A glutamine projects from a helix of YwjG, an uncharacterized protein from Bacillus subtilis, and meets three side chains of a 67-residue minibinder: two rest against it and one forms a hydrogen bond. YwjG is the target here. Every structure and binding outcome below is computed rather than measured.

Target sequence: MLKIFTTQLTGIFSRIQDKESDAIEDGARLLAQAVISGHSIYLYGANELQGVFYEATESKEPFPSVKAFPENAEEVTESDRVLMFCSGTGTAEEQELAKELYEKGAGVVCVSPAAKDSAGIEQYCDVHIDSKLKMPLVPDEDGTRYGFPSLMTALYVYHALSFTLKEILQEYA

Starting binder: SIVVRVLEVVENGIFREEDIKLFLPRYKNLSEEEKKEVIEILKKGKSETKDEERRKALEEFIEIGEQ

That glutamine is the target's Q33. Each trial makes substitutions in the current lead, the best binder so far, beginning with the starting design.

## Trial 1

Problem: Could I2Y, R5Q, D19S and L22H together weaken the interaction with the target?

Solution: Yes, predicted binding is far weaker, and the set is dropped. In the current lead, R5 forms a salt bridge with target D126, D19 hydrogen-bonds to target Q33, L22 lies against target D26 and L30, and I2 grazes target G105. The variant cannot be placed reliably on the target. Removing two charges and a hydrophobic contact at once may explain this, but no single substitution can be blamed.

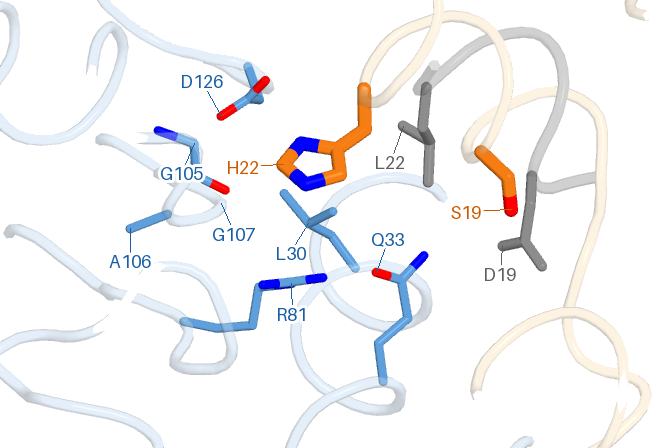
L22H and D19S, with old side chains gray, new ones orange, and target residues including L30 and Q33 blue. Only one of the repeated predictions is pictured each time, with dashes for its possible hydrogen bonds; the description keeps to bonds found in a majority of the models.

## Trial 2

Problem: Does R26K enhance binding to the target?

Solution: No, it sharply reduces predicted binding, so arginine stays. Binder R26 pairs with target D126, rests on target Y102 and G105, and hydrogen-bonds to the target backbone at Y102 and A106. With lysine, no dependable binding arrangement emerges. Charge alone seems insufficient, probably because arginine's flat guanidinium group can donate hydrogen bonds across a wider span.

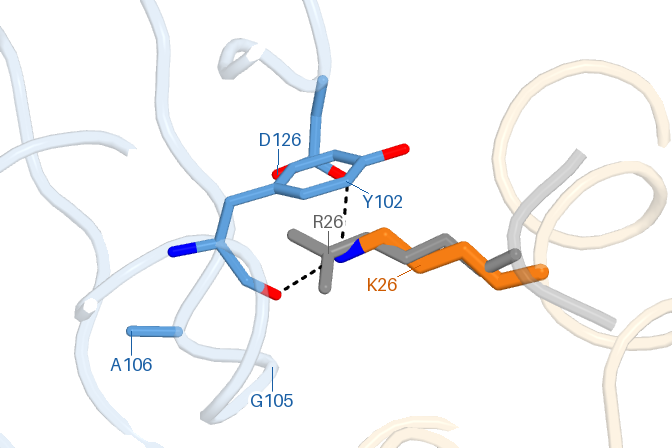
R26K beside target Y102, G105, A106 and D126.

## Trial 3

Problem: Hypothetically, would S1A, E8G, K21D and R26Y make this binder worse or better?

Solution: Far worse, by prediction, and all are discarded. The modelled binder finds no clear placement. Originally, its S1 backbone bonds to target E78 and K104, its E8 bonds to target H39 and S79, and its K21 and R26 pair with target D26 and D126. Losing R26 may be enough, although aspartate could also repel target D26 and glycine could loosen the binder's first helix.

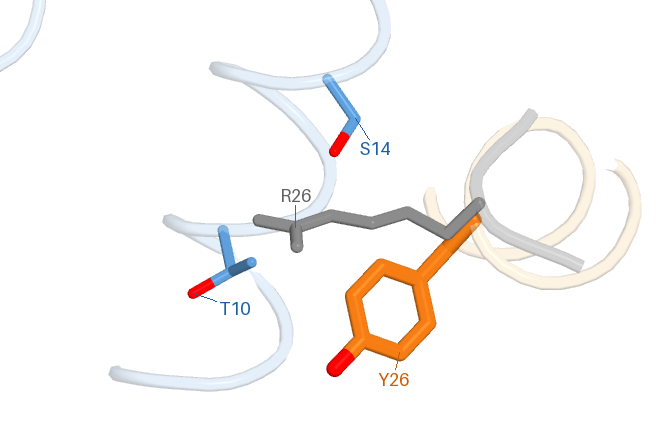
R26Y near target T10 and S14, with the old binder laid onto the new pose.

## Trial 4

Problem: Would you keep K21R or drop it?

Solution: Either way; predicted binding hardly shifts, and the current lead retains K21. Arginine preserves the salt bridge to target D26 but loses lysine's packing there, while binder R5 and R16 each gain a hydrogen bond. Either positive side chain appears adequate.

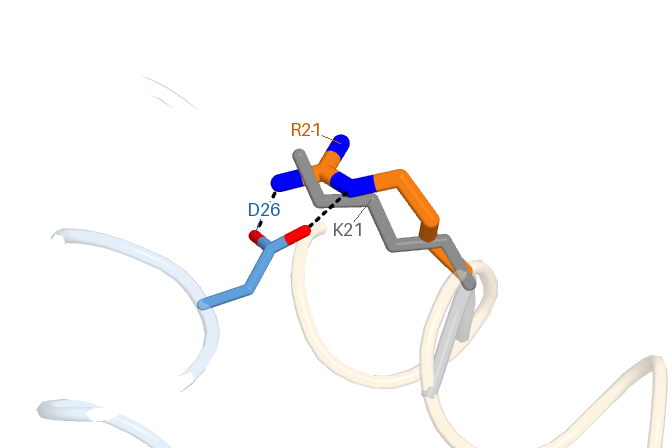
K21R beside target D26.

## Trial 5

Problem: Could E8L weaken the interaction?

Solution: Yes, it is predicted to, and leucine is rejected. E8, in the binder's first helix, hydrogen-bonds to target H39 and S79. Leucine instead presses against target S37 and S79. A greasy side chain is plausibly a poor match for this polar patch.

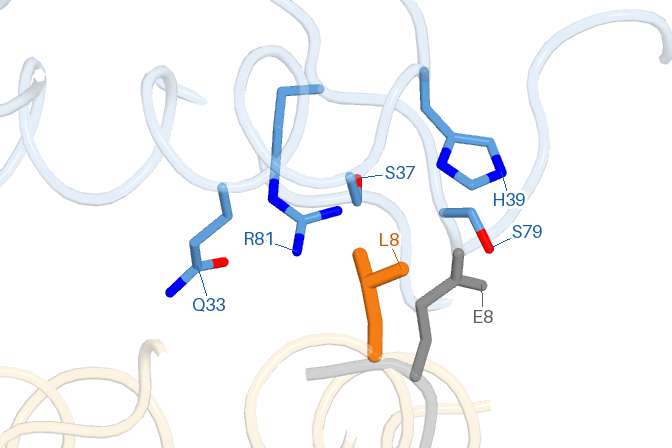
E8L among target residues including S37, H39 and S79.

## Trial 6

Problem: Does E8N enhance binding?

Solution: Yes, predicted binding improves, and this becomes the current lead. Asparagine only brushes target S37, H39 and S79, so glutamate's hydrogen bonds seem dispensable. Meanwhile, binder R5 gains contact with target E78 and a hydrogen bond to the target's A106 backbone. A shorter, neutral, polar residue may let the helix settle more comfortably.

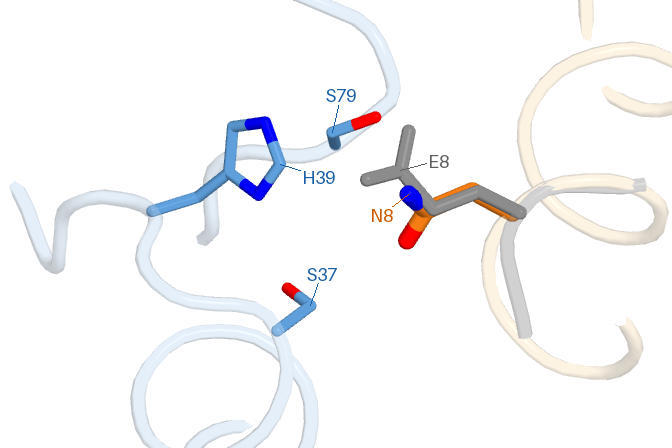
E8N beside target S37, H39 and S79.

## Trial 7

Problem: Would F23Y make this binder worse or better at binding?

Solution: Neither, in the prediction, so the current lead stands. F23, in the binder's second helix, scarcely reaches target Q33, whereas tyrosine rests against it and adds a hydrogen bond. Losses elsewhere may offset this, including the bond from binder R26 to the target's A106 backbone.

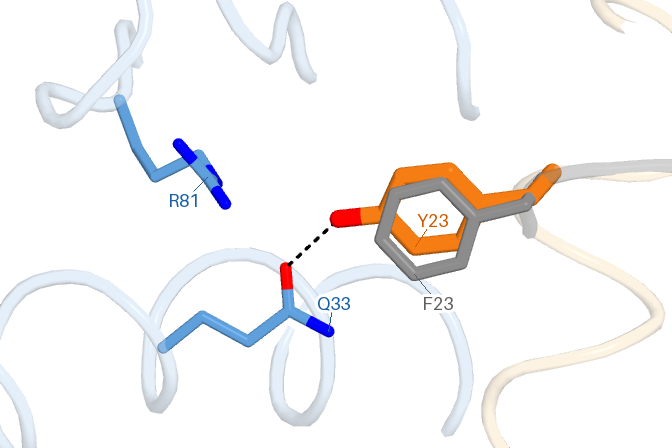
F23Y beside target Q33 and R81.

## Trial 8

Problem: Would you keep or drop a variant combining V4P, F23Y, Y27F and E60K?

Solution: Keep it; modelled binding improves, and all four enter the current lead. Binder P4 lies against target E78 as valine does, and binder Y23 again engages target Q33. Binder positions 27 and 60 have no lasting target contact before or after. Elsewhere, binder N8 gains hydrogen bonds to target S37 and H39, and binder V9 settles against Q33. Proline may adjust the start of the first helix, but the credit cannot be divided.

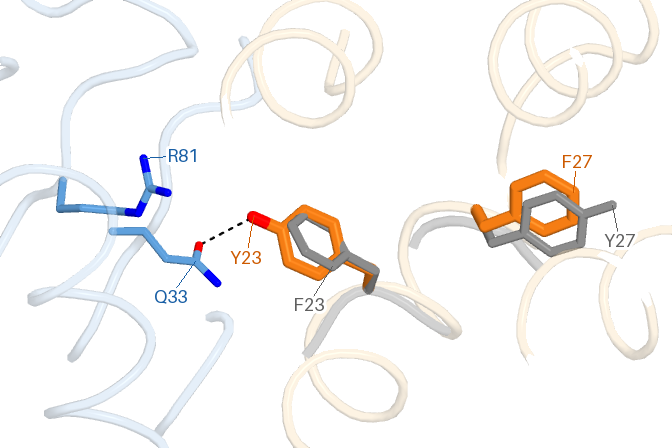
F23Y and Y27F with target Q33 and R81.

## Trial 9

Problem: Could S1Q, R5H, I14H and K21N weaken the interaction?

Solution: Yes, the predicted loss is large, and none is kept. Binder position 1 loses its backbone bond to target K104. Binder H5 reaches target G105 but lacks arginine's salt bridge to target D126, and binder N21 lets go of target D26. Binder H14 still meets target I36 and Y172, but no longer Q33. Losing two salt bridges is a plausible contributor, though neither loss is tested alone.

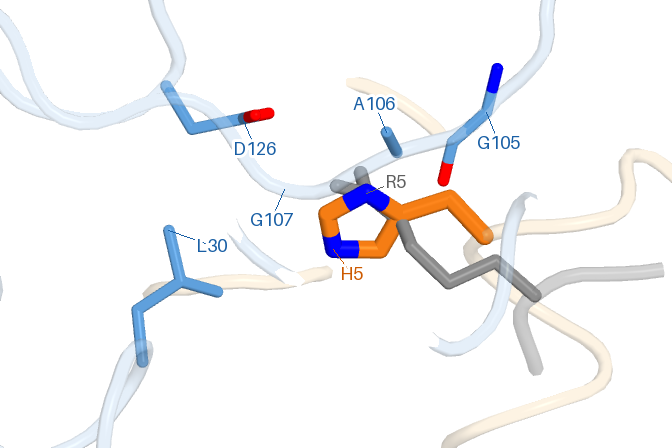
R5H near target residues including G105 and D126, with the old binder laid onto the new pose.

## Trial 10

Problem: Does the variant with N29K and S31N enhance binding?

Solution: No, it reduces computed binding and is set aside. Neither original residue holds the target, and of the replacements only K29 skims target Y102. Farther away, binder N8 loses its hydrogen bonds to target S37 and H39, while binder N12 gains one to target Q33. The local contacts do not explain the decline.

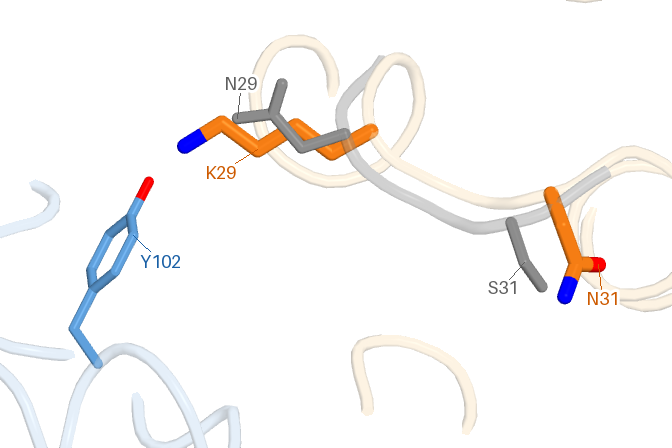
N29K and S31N with target Y102.

## Trial 11

Problem: Hypothetically, would P4A, R5S, N8K and R16K make binding worse or better?

Solution: Worse, as modelled, so the current lead is unchanged. Binder A4 keeps the contact with target E78. Binder S5 bonds to the target backbone at E78 and G105 but gives up the salt bridge to D126. Binder K8 loses the bonds to target S37 and H39, and binder K16 stays against target Y172 without arginine's pairing with target E171. These polar losses may add up.

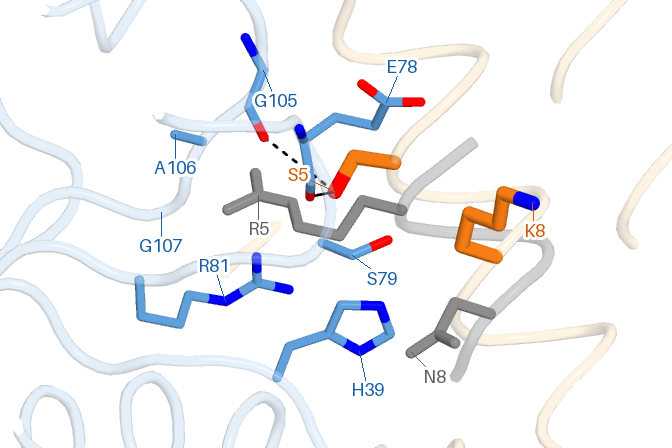
R5S and N8K among target residues including H39, E78, S79 and G105.

## Trial 12

Problem: Would you keep V9I or drop it?

Solution: Drop it; predicted binding probably suffers. Both side chains reach from the binder's first helix to rest on target Q33. The extra carbon might crowd that spot, but the contacts show no clear cause.

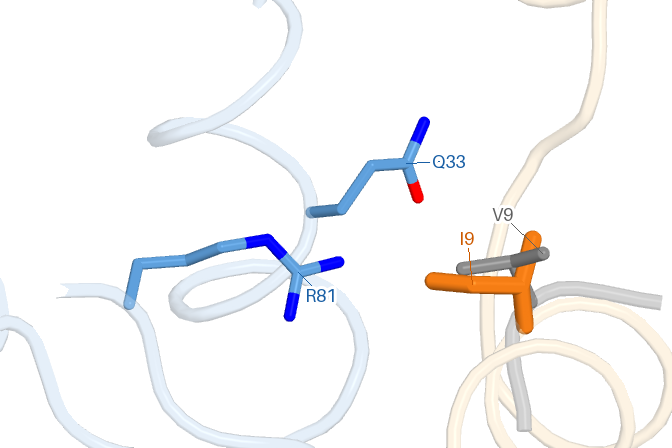
V9I beside target Q33 and R81.

## Trial 13

Problem: Could N12A weaken the interaction?

Solution: Unlikely; it is expected to strengthen it slightly, and it joins the current lead. Binder N12 leans on target S37, which alanine only grazes, and binder R5 gains a hydrogen bond to the target's E78 backbone. Alanine's small size and preference for helices may account for the modest gain.

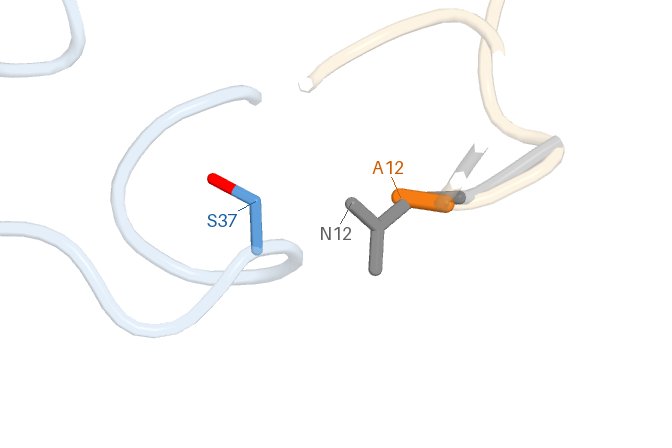
N12A beside target S37.

## Trial 14

Problem: Does R26F enhance binding?

Solution: No, predicted binding falls, and R26 remains. Phenylalanine still lies against target Y102, but it cannot reproduce arginine's hydrogen bonds to the target backbone or its salt bridge to target D126, and the binder sits differently. Aromatic packing apparently cannot replace that polar network.

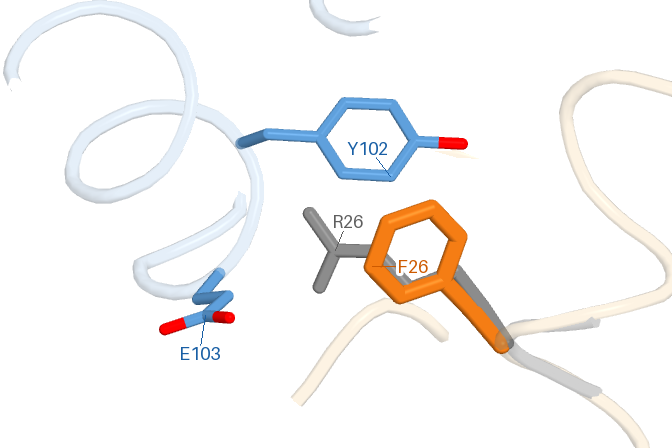
R26F near target Y102 and E103, with the old binder laid onto the new pose.

## Trial 15

Problem: Would L7K and E34K make this binder worse or better?

Solution: Much worse, the prediction says, and the pair is dropped. Neither position, in the binder's first and third helices respectively, contacts the target steadily in either form. Binder R5 shifts from target E78 and G105 toward A106, G107 and D126. These contacts do not explain so large a loss, which might instead arise within the binder's fold.

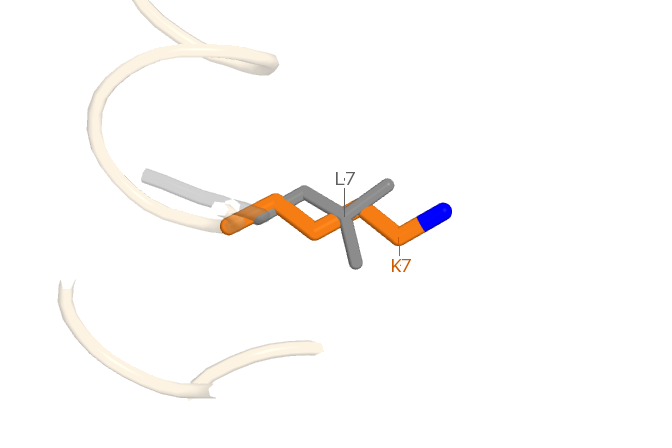
L7K, with no target residue close enough to be drawn.

## Trial 16

Problem: Would you keep or drop E34K combined with R54Q?

Solution: Keep it; computed binding improves, making this the current lead. Binder position 34 stays clear of the target. R54, in the binder's fourth helix, lightly touches target Y172, while glutamine has no persistent contact. The interface offers no evident reason for the gain. Since E34K is tolerated here, L7K is the likelier cause of the previous trial's loss.

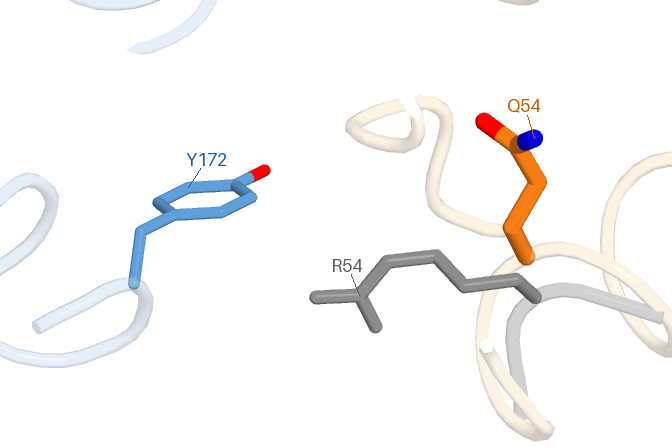
R54Q with target Y172.

## What the target wants

The best design overall comes from trial 16 and is predicted to bind far better than the start, with a confidently modelled interface. It carries V4P, E8N, N12A, F23Y, Y27F, E34K, R54Q and E60K.

Final binder: SIVPRVLNVVEAGIFREEDIKLYLPRFKNLSEEKKKEVIEILKKGKSETKDEEQRKALEKFIEIGEQ

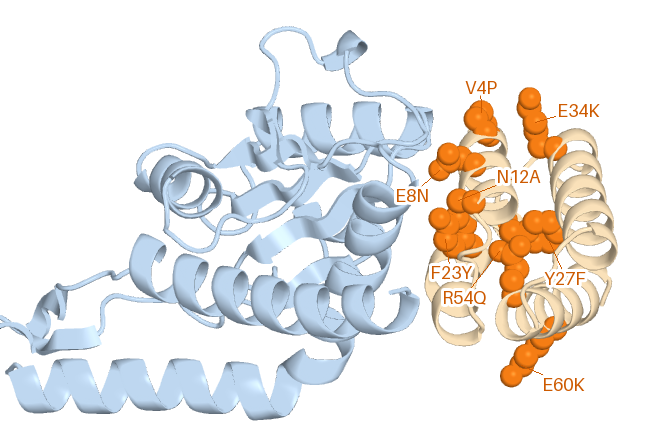
The whole final complex, with the target pale blue, the binder pale orange and side chains that differ from the start as orange spheres.

The predictions favor arginine at binder position 26, where it links target D126 with the target backbone at Y102 and A106. They also favor a positive residue at binder position 21, facing target D26, and arginine at position 5, near target E78 and G105, although the cost of losing either charge is seen only in combined substitutions.

Around target Q33, the favored binder offers hydrophobic V9 and I14 alongside hydrogen-bonding D19 and Y23, though the tyrosine brings no gain alone. Its I14 also covers target I36 and Y172, and its L22 covers target L30. Near target S37, smaller side chains are preferred: neutral, polar asparagine at binder position 8 and, slightly, alanine at 12.

The predictions argue against lysine or an aromatic ring at binder position 26, leucine at 8, and probably isoleucine at 9 and lysine at 7.